# Side-chain swaps in a nanobody against thioredoxin 1

A tryptophan lies just ahead of the catalytic cysteines of thioredoxin 1, a small protein that reduces disulfide bonds. The surface around it was the target for a nanobody of 121 residues.

Target sequence: MAGTLKHVTDDSFEQDVLKNDKPVLVDFWAAWCGPCRQIAPSLEAIAAEYGDKIEIVKLNIDENPGTAAKYGVMSIPTLNVYQGGEVAKTIVGAKPKAAIVRDLEDFIAD

Starting nanobody: EVQLVESGGGVVQPGGSLRLSCAASGFTFSKAYMYWYRQAAGIERELIASISSGSSTKYVDSVKGRFTISRDNSENTMYLQMNSLRAEDTGLYYCAAMVLIPALGLWRFYWGQGTLVTVSS

The two are predicted to dock like this:
Amino acid sequence: MAGTLKHVTDDSFEQDVLKNDKPVLVDFWAAWCGPCRQIAPSLEAIAAEYGDKIEIVKLNIDENPGTAAKYGVMSIPTLNVYQGGEVAKTIVGAKPKAAIVRDLEDFIAD
Amino acid sequence: EVQLVESGGGVVQPGGSLRLSCAASGFTFSKAYMYWYRQAAGIERELIASISSGSSTKYVDSVKGRFTISRDNSENTMYLQMNSLRAEDTGLYYCAAMVLIPALGLWRFYWGQGTLVTVSS
Repeated sequence: MAGTLKHVTDDSFEQDVLKNDKPVLVDFWAAWCGPCRQIAPSLEAIAAEYGDKIEIVKLNIDENPGTAAKYGVMSIPTLNVYQGGEVAKTIVGAKPKAAIVRDLEDFIAD
Repeated sequence: EVQLVESGGGVVQPGGSLRLSCAASGFTFSKAYMYWYRQAAGIERELIASISSGSSTKYVDSVKGRFTISRDNSENTMYLQMNSLRAEDTGLYYCAAMVLIPALGLWRFYWGQGTLVTVSS
């Protein structure tokens, strides 16, 4: 496995994401997805910088197709932020780190 | 503009066979990752088979040895050959495609409308 971010599964999603006390950013990705690989280092950096405010996890859609279907994930990469068991923000497509951080300001400011 | 149209569903006896087709248009078929899903009444839609753009295949255990996914890039068509059908194979069968959209820097998922397979004695 590349990177240090936690991987979640269809079976672990409720516990690890929906019942989490912090906001959780879920990276929906696949190994063959070039744009998904492009944003991976940015997500590692954001996790290192803001881990006390937001948790970042990865969900491989080839190995865990149920969750992507349940939340209507229609493209990858897609970043969903879950807060209080609900989707609070959706970020679609590969973006530079600074743009991702800007999209996350409501969860990491304070 | 992306279209996926399934056909070949019907009513069949246990032990029988069906061949499903998925006619695709509106994207570069040869570059797409293609999938068959099924949904039985009262349960979640499940992935049952996939075929990569390079024709590498994967199956869930419940269909291995009985179902064969294939693609014909010259006809923009994916197939699912279903043999030794069982009552538990009854459901709505969906074609799906993951398509690279280079201008948007993403892969996008598209669904067909489904074709019904009923296995009954």

All structures and outcomes described here were predicted by computer, and none was tested in the laboratory. Residues are numbered sequentially along each chain, without an antibody numbering scheme.

In the starting model, the nanobody's third binding loop, CDR3, lay against target Trp32, Cys33 and the stretch from Met74 to Ile76, while CDR1 also reached Trp32. Each variant was built on the best design so far, called the current lead, and its swaps were kept only if it ranked higher.

## Y35L

Leucine replaced Tyr35 of CDR1, which grazed target Trp32 and Asp62. Predicted affinity after Y35L stood below that of the current lead. The variant could not be placed reliably on the target, so the cause was uncertain, although leucine may have lacked the reach or the polar tip of tyrosine.

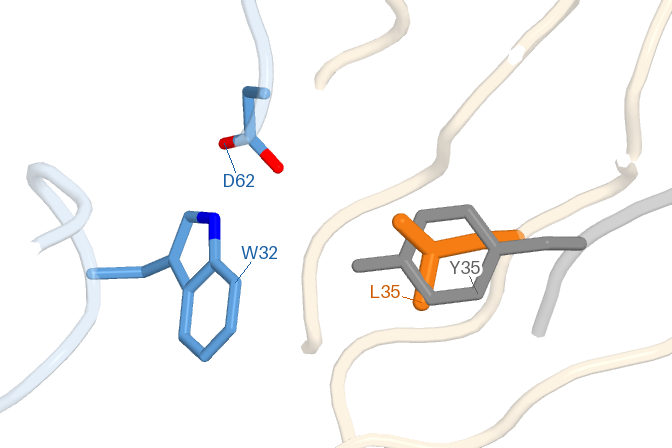
Y35L beside target Trp32 and Asp62, with the old side chain in gray, the new one in orange and target residues in blue. Each close-up shows one of several predicted models, with close polar atoms joined by dashes; only those that persist from model to model count as bonds in the text.

## F109R

Phe109 of CDR3 rested against target Met74 and shared a backbone hydrogen bond with it. When arginine was introduced, the computed verdict for binding was improvement, and F109R was kept. The backbone bond survived without the side-chain packing, and binder Leu100 gained contact with target Pro35. A flexible side chain may have let the loop settle better than a rigid ring did.

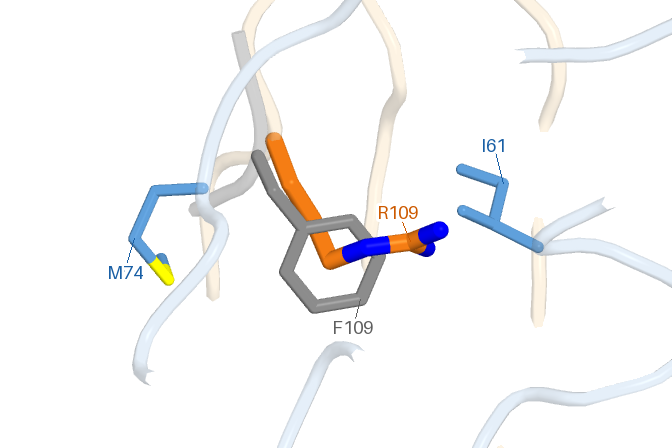
F109R with target Ile61 and Met74.

## G105F

Gly105 of CDR3 made a backbone hydrogen bond to target Ala94. Swapping in phenylalanine left the nanobody about as good a binder in the prediction. Phe105 kept the bond and leaned on Ala94. Elsewhere, binder Leu47 met target Pro65, binder Lys58 formed a salt bridge with target Glu63, and binder Trp107 packed against target Ile76. Why these additions brought no net gain was unclear.

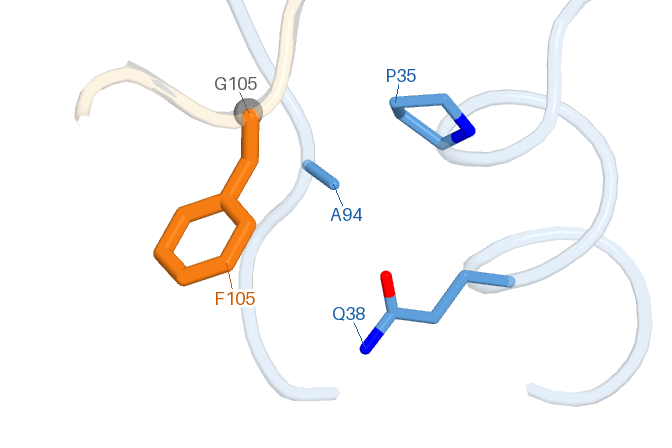
G105F with target Pro35, Gln38 and Ala94.

## L106H

Leu106 of CDR3, which nestled against target Ser75 and Gly93, became histidine. The variant's predicted affinity sank far below that of the current lead. No dependable bound arrangement emerged. A flat, polar ring was perhaps a poor fit for a place that had held a branched hydrocarbon.

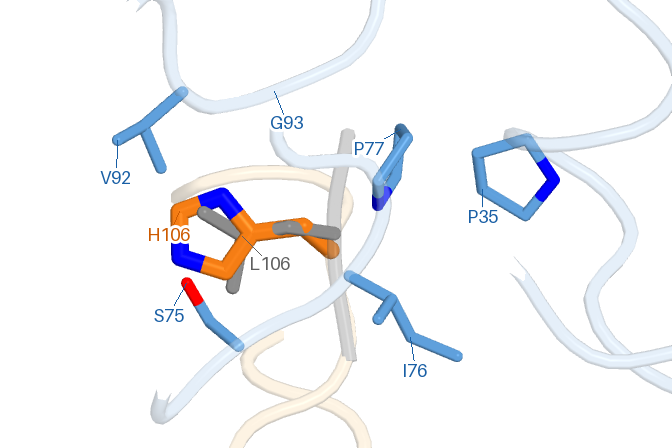
L106H among target Pro35, Ser75, Ile76, Pro77, Val92 and Gly93.

## G105N

Asparagine replaced binder Gly105, the backbone partner of target Ala94. Modelled affinity stood above that of the current lead, and G105N was carried forward. Asn105 preserved the backbone bond, packed against target Pro35 and Ala94, and added a hydrogen bond to target Gln38. Amides can both donate and accept hydrogen bonds, so this pairing plausibly explained the gain.

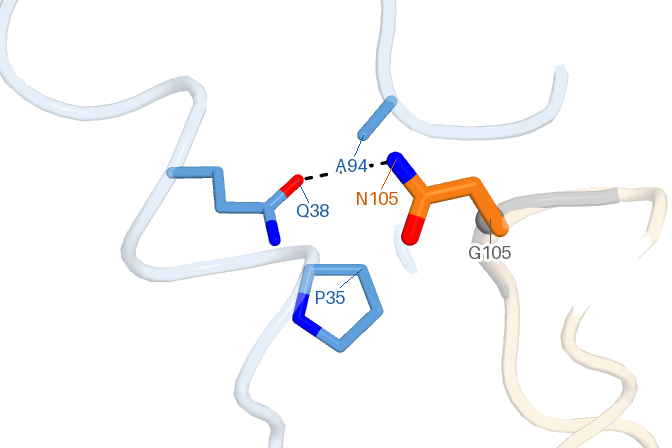
G105N with target Pro35, Gln38 and Ala94.

## Y33G, Y35F and N105D

This variant removed the Tyr33 ring that lay on target Trp32, took the hydroxyl from Tyr35 near target Asp62, and put aspartate in place of Asn105, the partner of target Gln38. With all three binder swaps introduced, the predicted verdict was severe impairment. The model offered no trustworthy complex, and no single swap could be blamed. Lost packing, a missing hydroxyl and a new negative charge were all candidates.

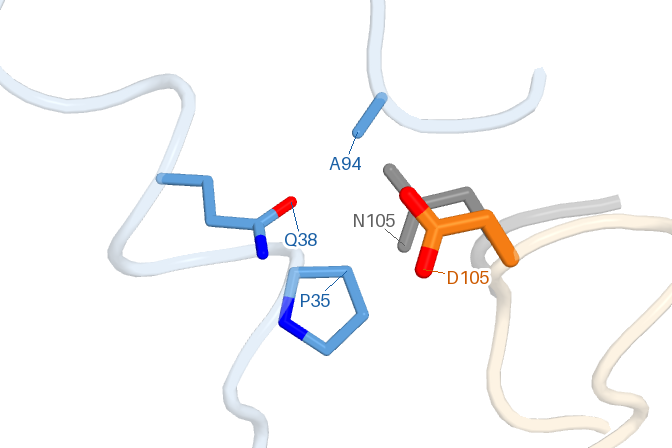
N105D, one of the three swaps, with target Pro35, Gln38 and Ala94.

## W107Y

Trp107 of CDR3 covered target Trp32, Cys33 and Pro35, and its backbone bonded to that of target Ile76. Swapping in tyrosine was predicted to leave a roughly equal binder, so the lead was unchanged. Tyr107 reproduced all these contacts, suggesting that a single aromatic ring was enough.

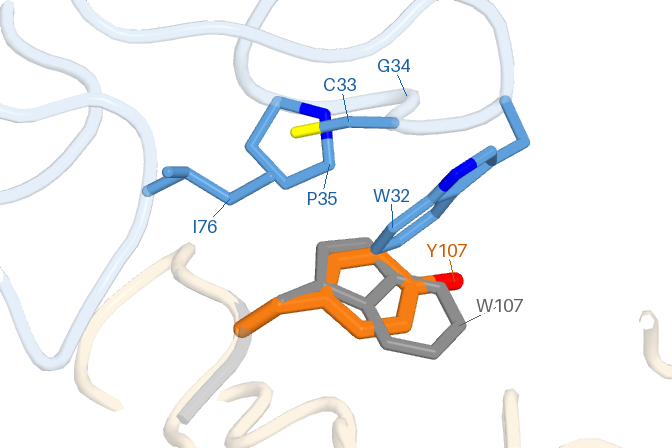
W107Y with target Trp32, Cys33, Pro35 and Ile76.

## M98V

Met98 of CDR3, which touched both Trp32 and Ile76 of the target, became valine. Computed affinity fell far below that of the current lead. The bound position was too uncertain to read contacts from. Valine is short and branches close to the backbone, so it probably could not span the two hydrophobic residues.

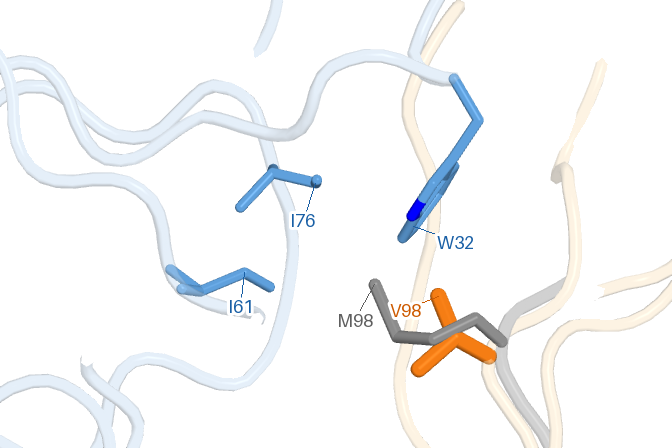
M98V with target Trp32, Ile61 and Ile76.

## L106S

Serine replaced binder Leu106 where it sat against target Ser75 and Gly93. Expected affinity stood below that of the current lead. Ser106 only brushed those residues and their neighbors Pro35, Ile76 and Pro77. The small, polar side chain apparently left the space underfilled.

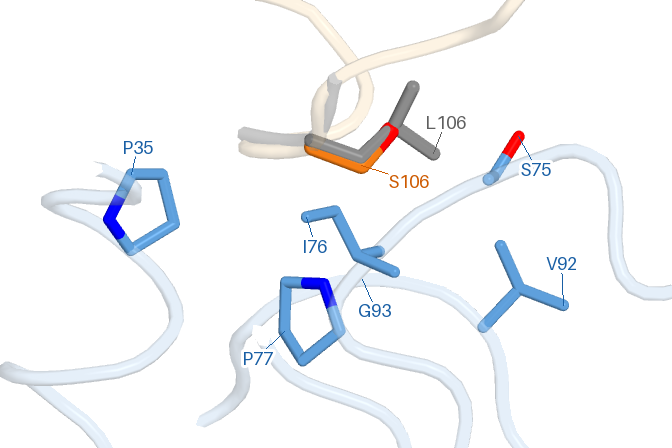
L106S among target Pro35, Ser75, Ile76, Pro77 and Gly93.

## N105V

Binder Asn105 contacted target Pro35 and Ala94 and hydrogen-bonded to Gln38. When valine was introduced, the modelled verdict for binding was impairment. Val105 retained the packing and the backbone bond to Ala94 but lost the bond to Gln38. This supported the inference that asparagine's advantage lay in its polar contact.

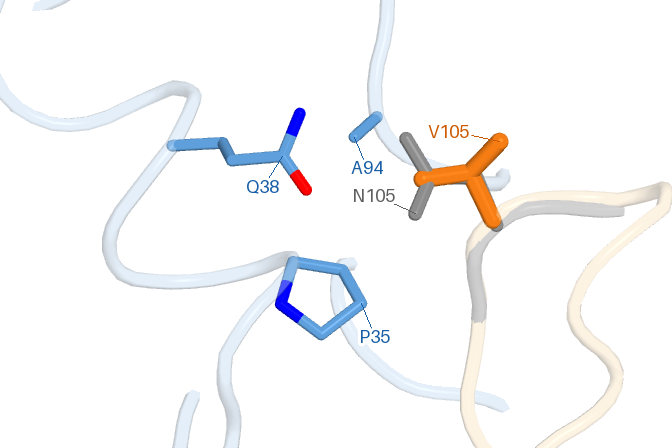
N105V with target Pro35, Gln38 and Ala94.

## Y33N

Tyr33 of CDR1 lay against target Trp32. Swapping in asparagine left predicted binding about as strong as before. Asn33 scarcely reached the tryptophan, which suggested that the tyrosine's packing had offered little net benefit.

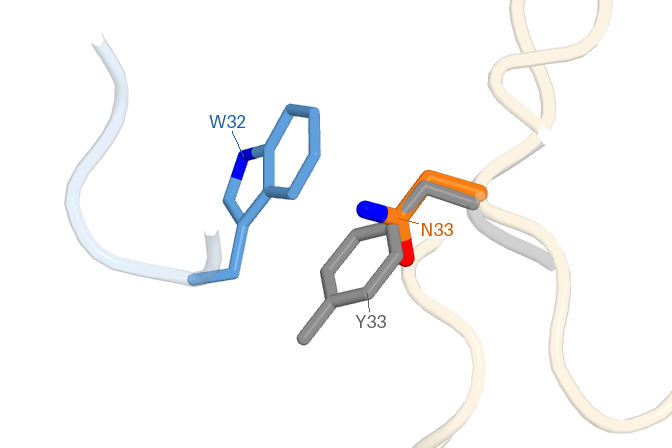
Y33N beside target Trp32.

## Y33K

Lysine next replaced binder Tyr33 at its contact with target Trp32. The variant's computed affinity stayed about level with that of the current lead. Lys33 still packed against the tryptophan, presumably through the hydrocarbon part of its long side chain.

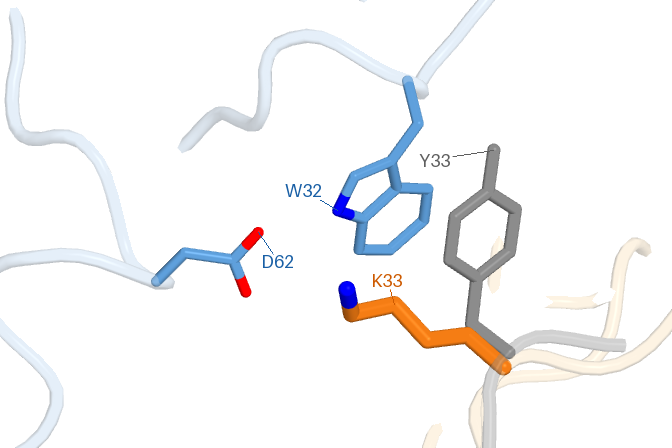
Y33K with target Trp32 and Asp62.

## Y33Q, K58S and W107Y

Three binder residues changed together. Tyr33, on target Trp32, became glutamine. Lys58 of CDR2, which had no lasting target contact, became serine. Trp107, over target Trp32, Cys33 and Pro35, became tyrosine. Predicted affinity stood above that of the current lead, and all three swaps were kept.

Gln33 and Tyr107 maintained their predecessors' contacts, including the backbone bond from position 107 to target Ile76, and Ser58 found no steady partner. The contacts therefore did not explain the gain, and this variant alone could not assign the credit.

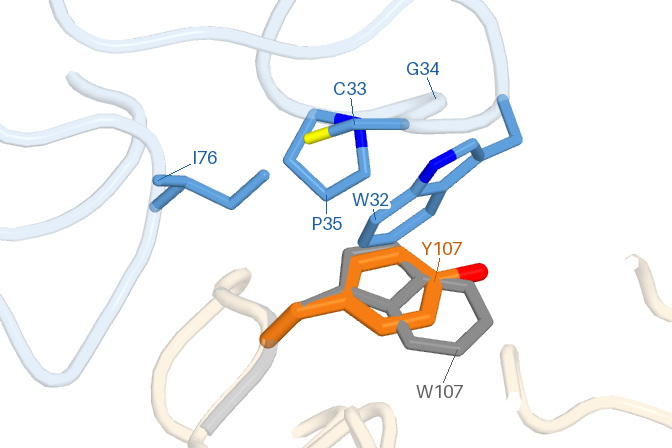
W107Y, one of the three swaps, with target Trp32, Cys33, Pro35 and Ile76.

## Q33Y

Binder Gln33, resting on target Trp32, was returned to tyrosine while binder Ser58 and Tyr107 remained. The computed verdict for binding was impairment. Tyrosine also packed against Trp32, so the structural reason was obscure. The reversal did isolate position 33, however, showing that glutamine was favored over tyrosine in this background.

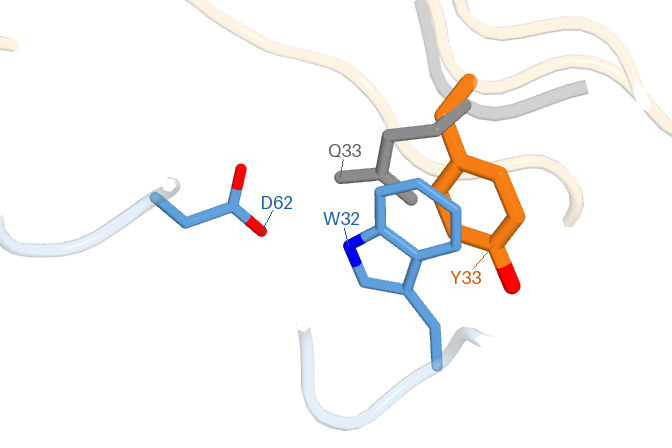
Q33Y with target Trp32 and Asp62.

## R108L

Arg108 of CDR3 made only glancing contact with target Met74 and Ser75. Swapping in leucine left an about equally good binder in the model. Leu108 packed against Met74, but the added nonpolar contact seemed to count for little.

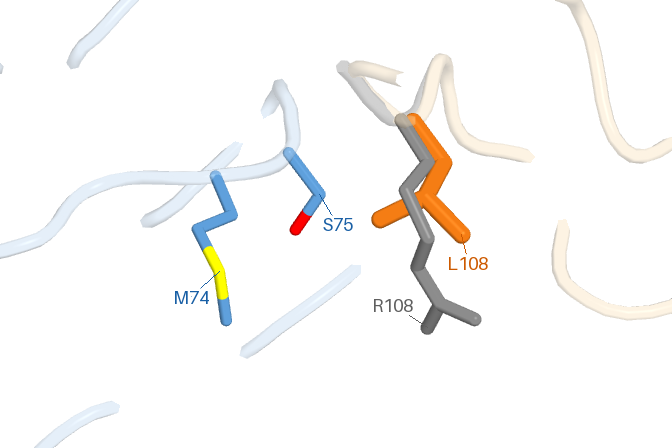
R108L with target Met74 and Ser75.

## R109M

Binder Arg109, joined to target Met74 by a backbone hydrogen bond, became methionine. Expected affinity stayed roughly level with that of the current lead. Met109 kept the bond and added packing against Met74, while binder Met98 lost contact with target Ile76. The gain and the loss may have cancelled.

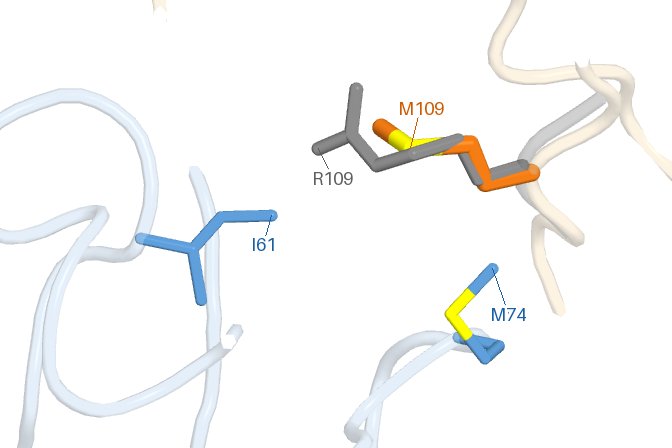
R109M with target Ile61 and Met74.

## L106Q

Glutamine replaced binder Leu106, which lay against target Ser75 and Gly93. Modelled affinity stood below that of the current lead. Gln106 hydrogen-bonded to Ser75, and binder Arg108 gained packing against the same residue, but leucine's close fit was gone. The new bond apparently did not repay the loss of nonpolar contact.

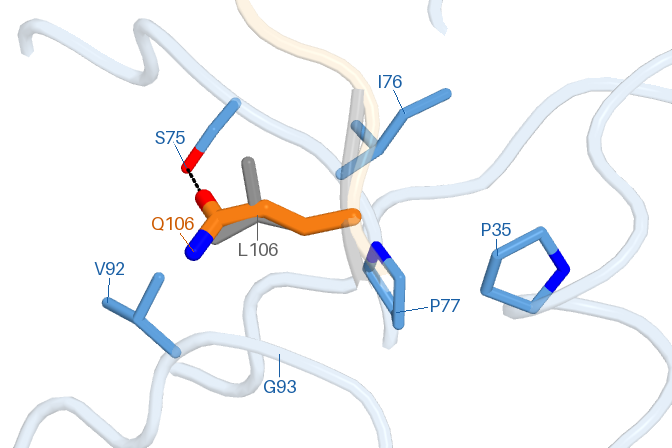
L106Q among target Ser75, Ile76, Pro77, Val92 and Gly93.

## M98L, L106Q and R109W

These CDR3 swaps altered Met98 on target Trp32 and Ile76, Leu106 on target Ser75 and Gly93, and Arg109 at the backbone of target Met74. With all three introduced, the predicted verdict was a large loss of binding.

Leu98 reached Trp32 but not Ile76. Gln106 touched and hydrogen-bonded to Ser75 but missed Gly93, and Trp109 kept the backbone bond while lying against Met74. Binder Asn105 also lost its packing and backbone bond with target Ala94, hinting that the loop had shifted. L106Q alone had cost less, so the other swaps probably added harm, although their shares could not be separated.

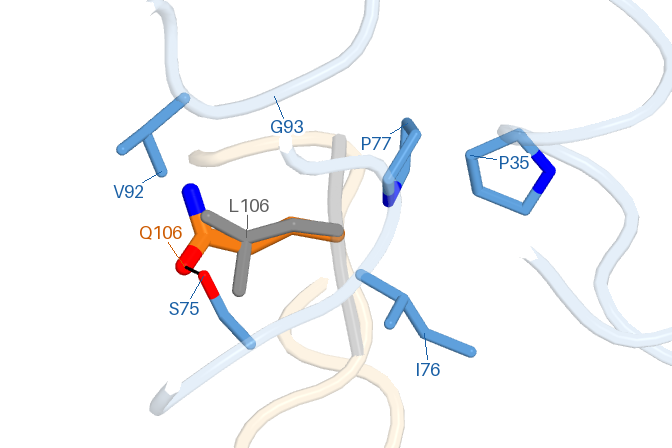
L106Q, one of the three swaps, among target Ser75, Ile76, Pro77, Val92 and Gly93.

## L100H

Leu100 of CDR3, which leaned on target Pro35, became histidine. Predicted affinity stayed about level with that of the current lead. His100 only skimmed the proline, suggesting that this contact was dispensable.

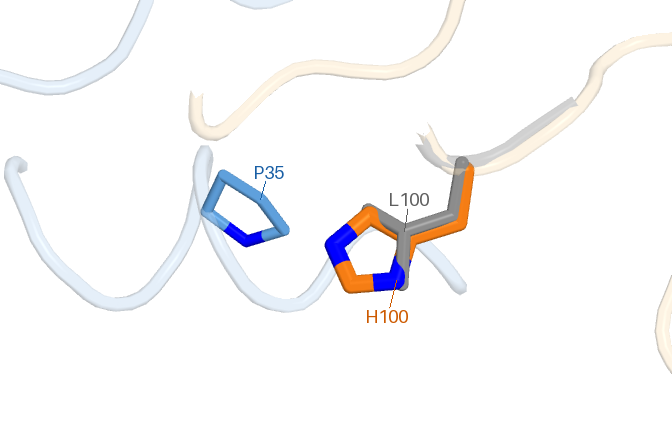
L100H beside target Pro35.

## The resulting design

The best design overall came from the Y33Q, K58S and W107Y variant, which had inherited F109R and G105N. Its predicted binding was far better than that of the starting nanobody, and its interface was modelled with moderate confidence.

Final nanobody: EVQLVESGGGVVQPGGSLRLSCAASGFTFSKAQMYWYRQAAGIERELIASISSGSSTSYVDSVKGRFTISRDNSENTMYLQMNSLRAEDTGLYYCAAMVLIPALNLYRRYWGQGTLVTVSS

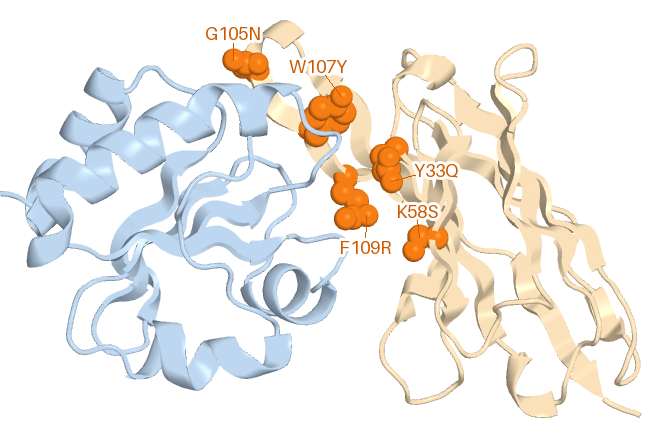
The whole final complex, with the target in pale blue, the binder in pale orange and side chains that differ from the start as orange spheres.

## What thioredoxin 1 wants from a binder

The predictions favored a CDR3 held by backbone hydrogen bonds from binder positions 105, 107 and 109 to target Ala94, Ile76 and Met74, respectively. On that frame, they preferred a long, nonpolar methionine at 98 to span target Trp32 and Ile76, an asparagine at 105 to bond with target Gln38, and a leucine at 106 to fit against target Ser75 and Gly93. Position 107 covered target Trp32, Cys33 and Pro35 with either tyrosine or tryptophan.

In CDR1, they favored Tyr35, which hydrogen-bonded to target Asp62 in the final model. Binder position 33 accepted several side chains beside target Trp32, with glutamine ahead of tyrosine in the final background. Binder positions 100 and 108 each tolerated the one swap tried, and 109 did well with flexible arginine or methionine.

The binder changes to avoid, according to the predictions, were polar residues at 106, valine at 98 or 105, leucine at 35 and a return to phenylalanine at 109. Extra packing alone, as seen at 105, 108 and 109, was not enough to raise predicted affinity.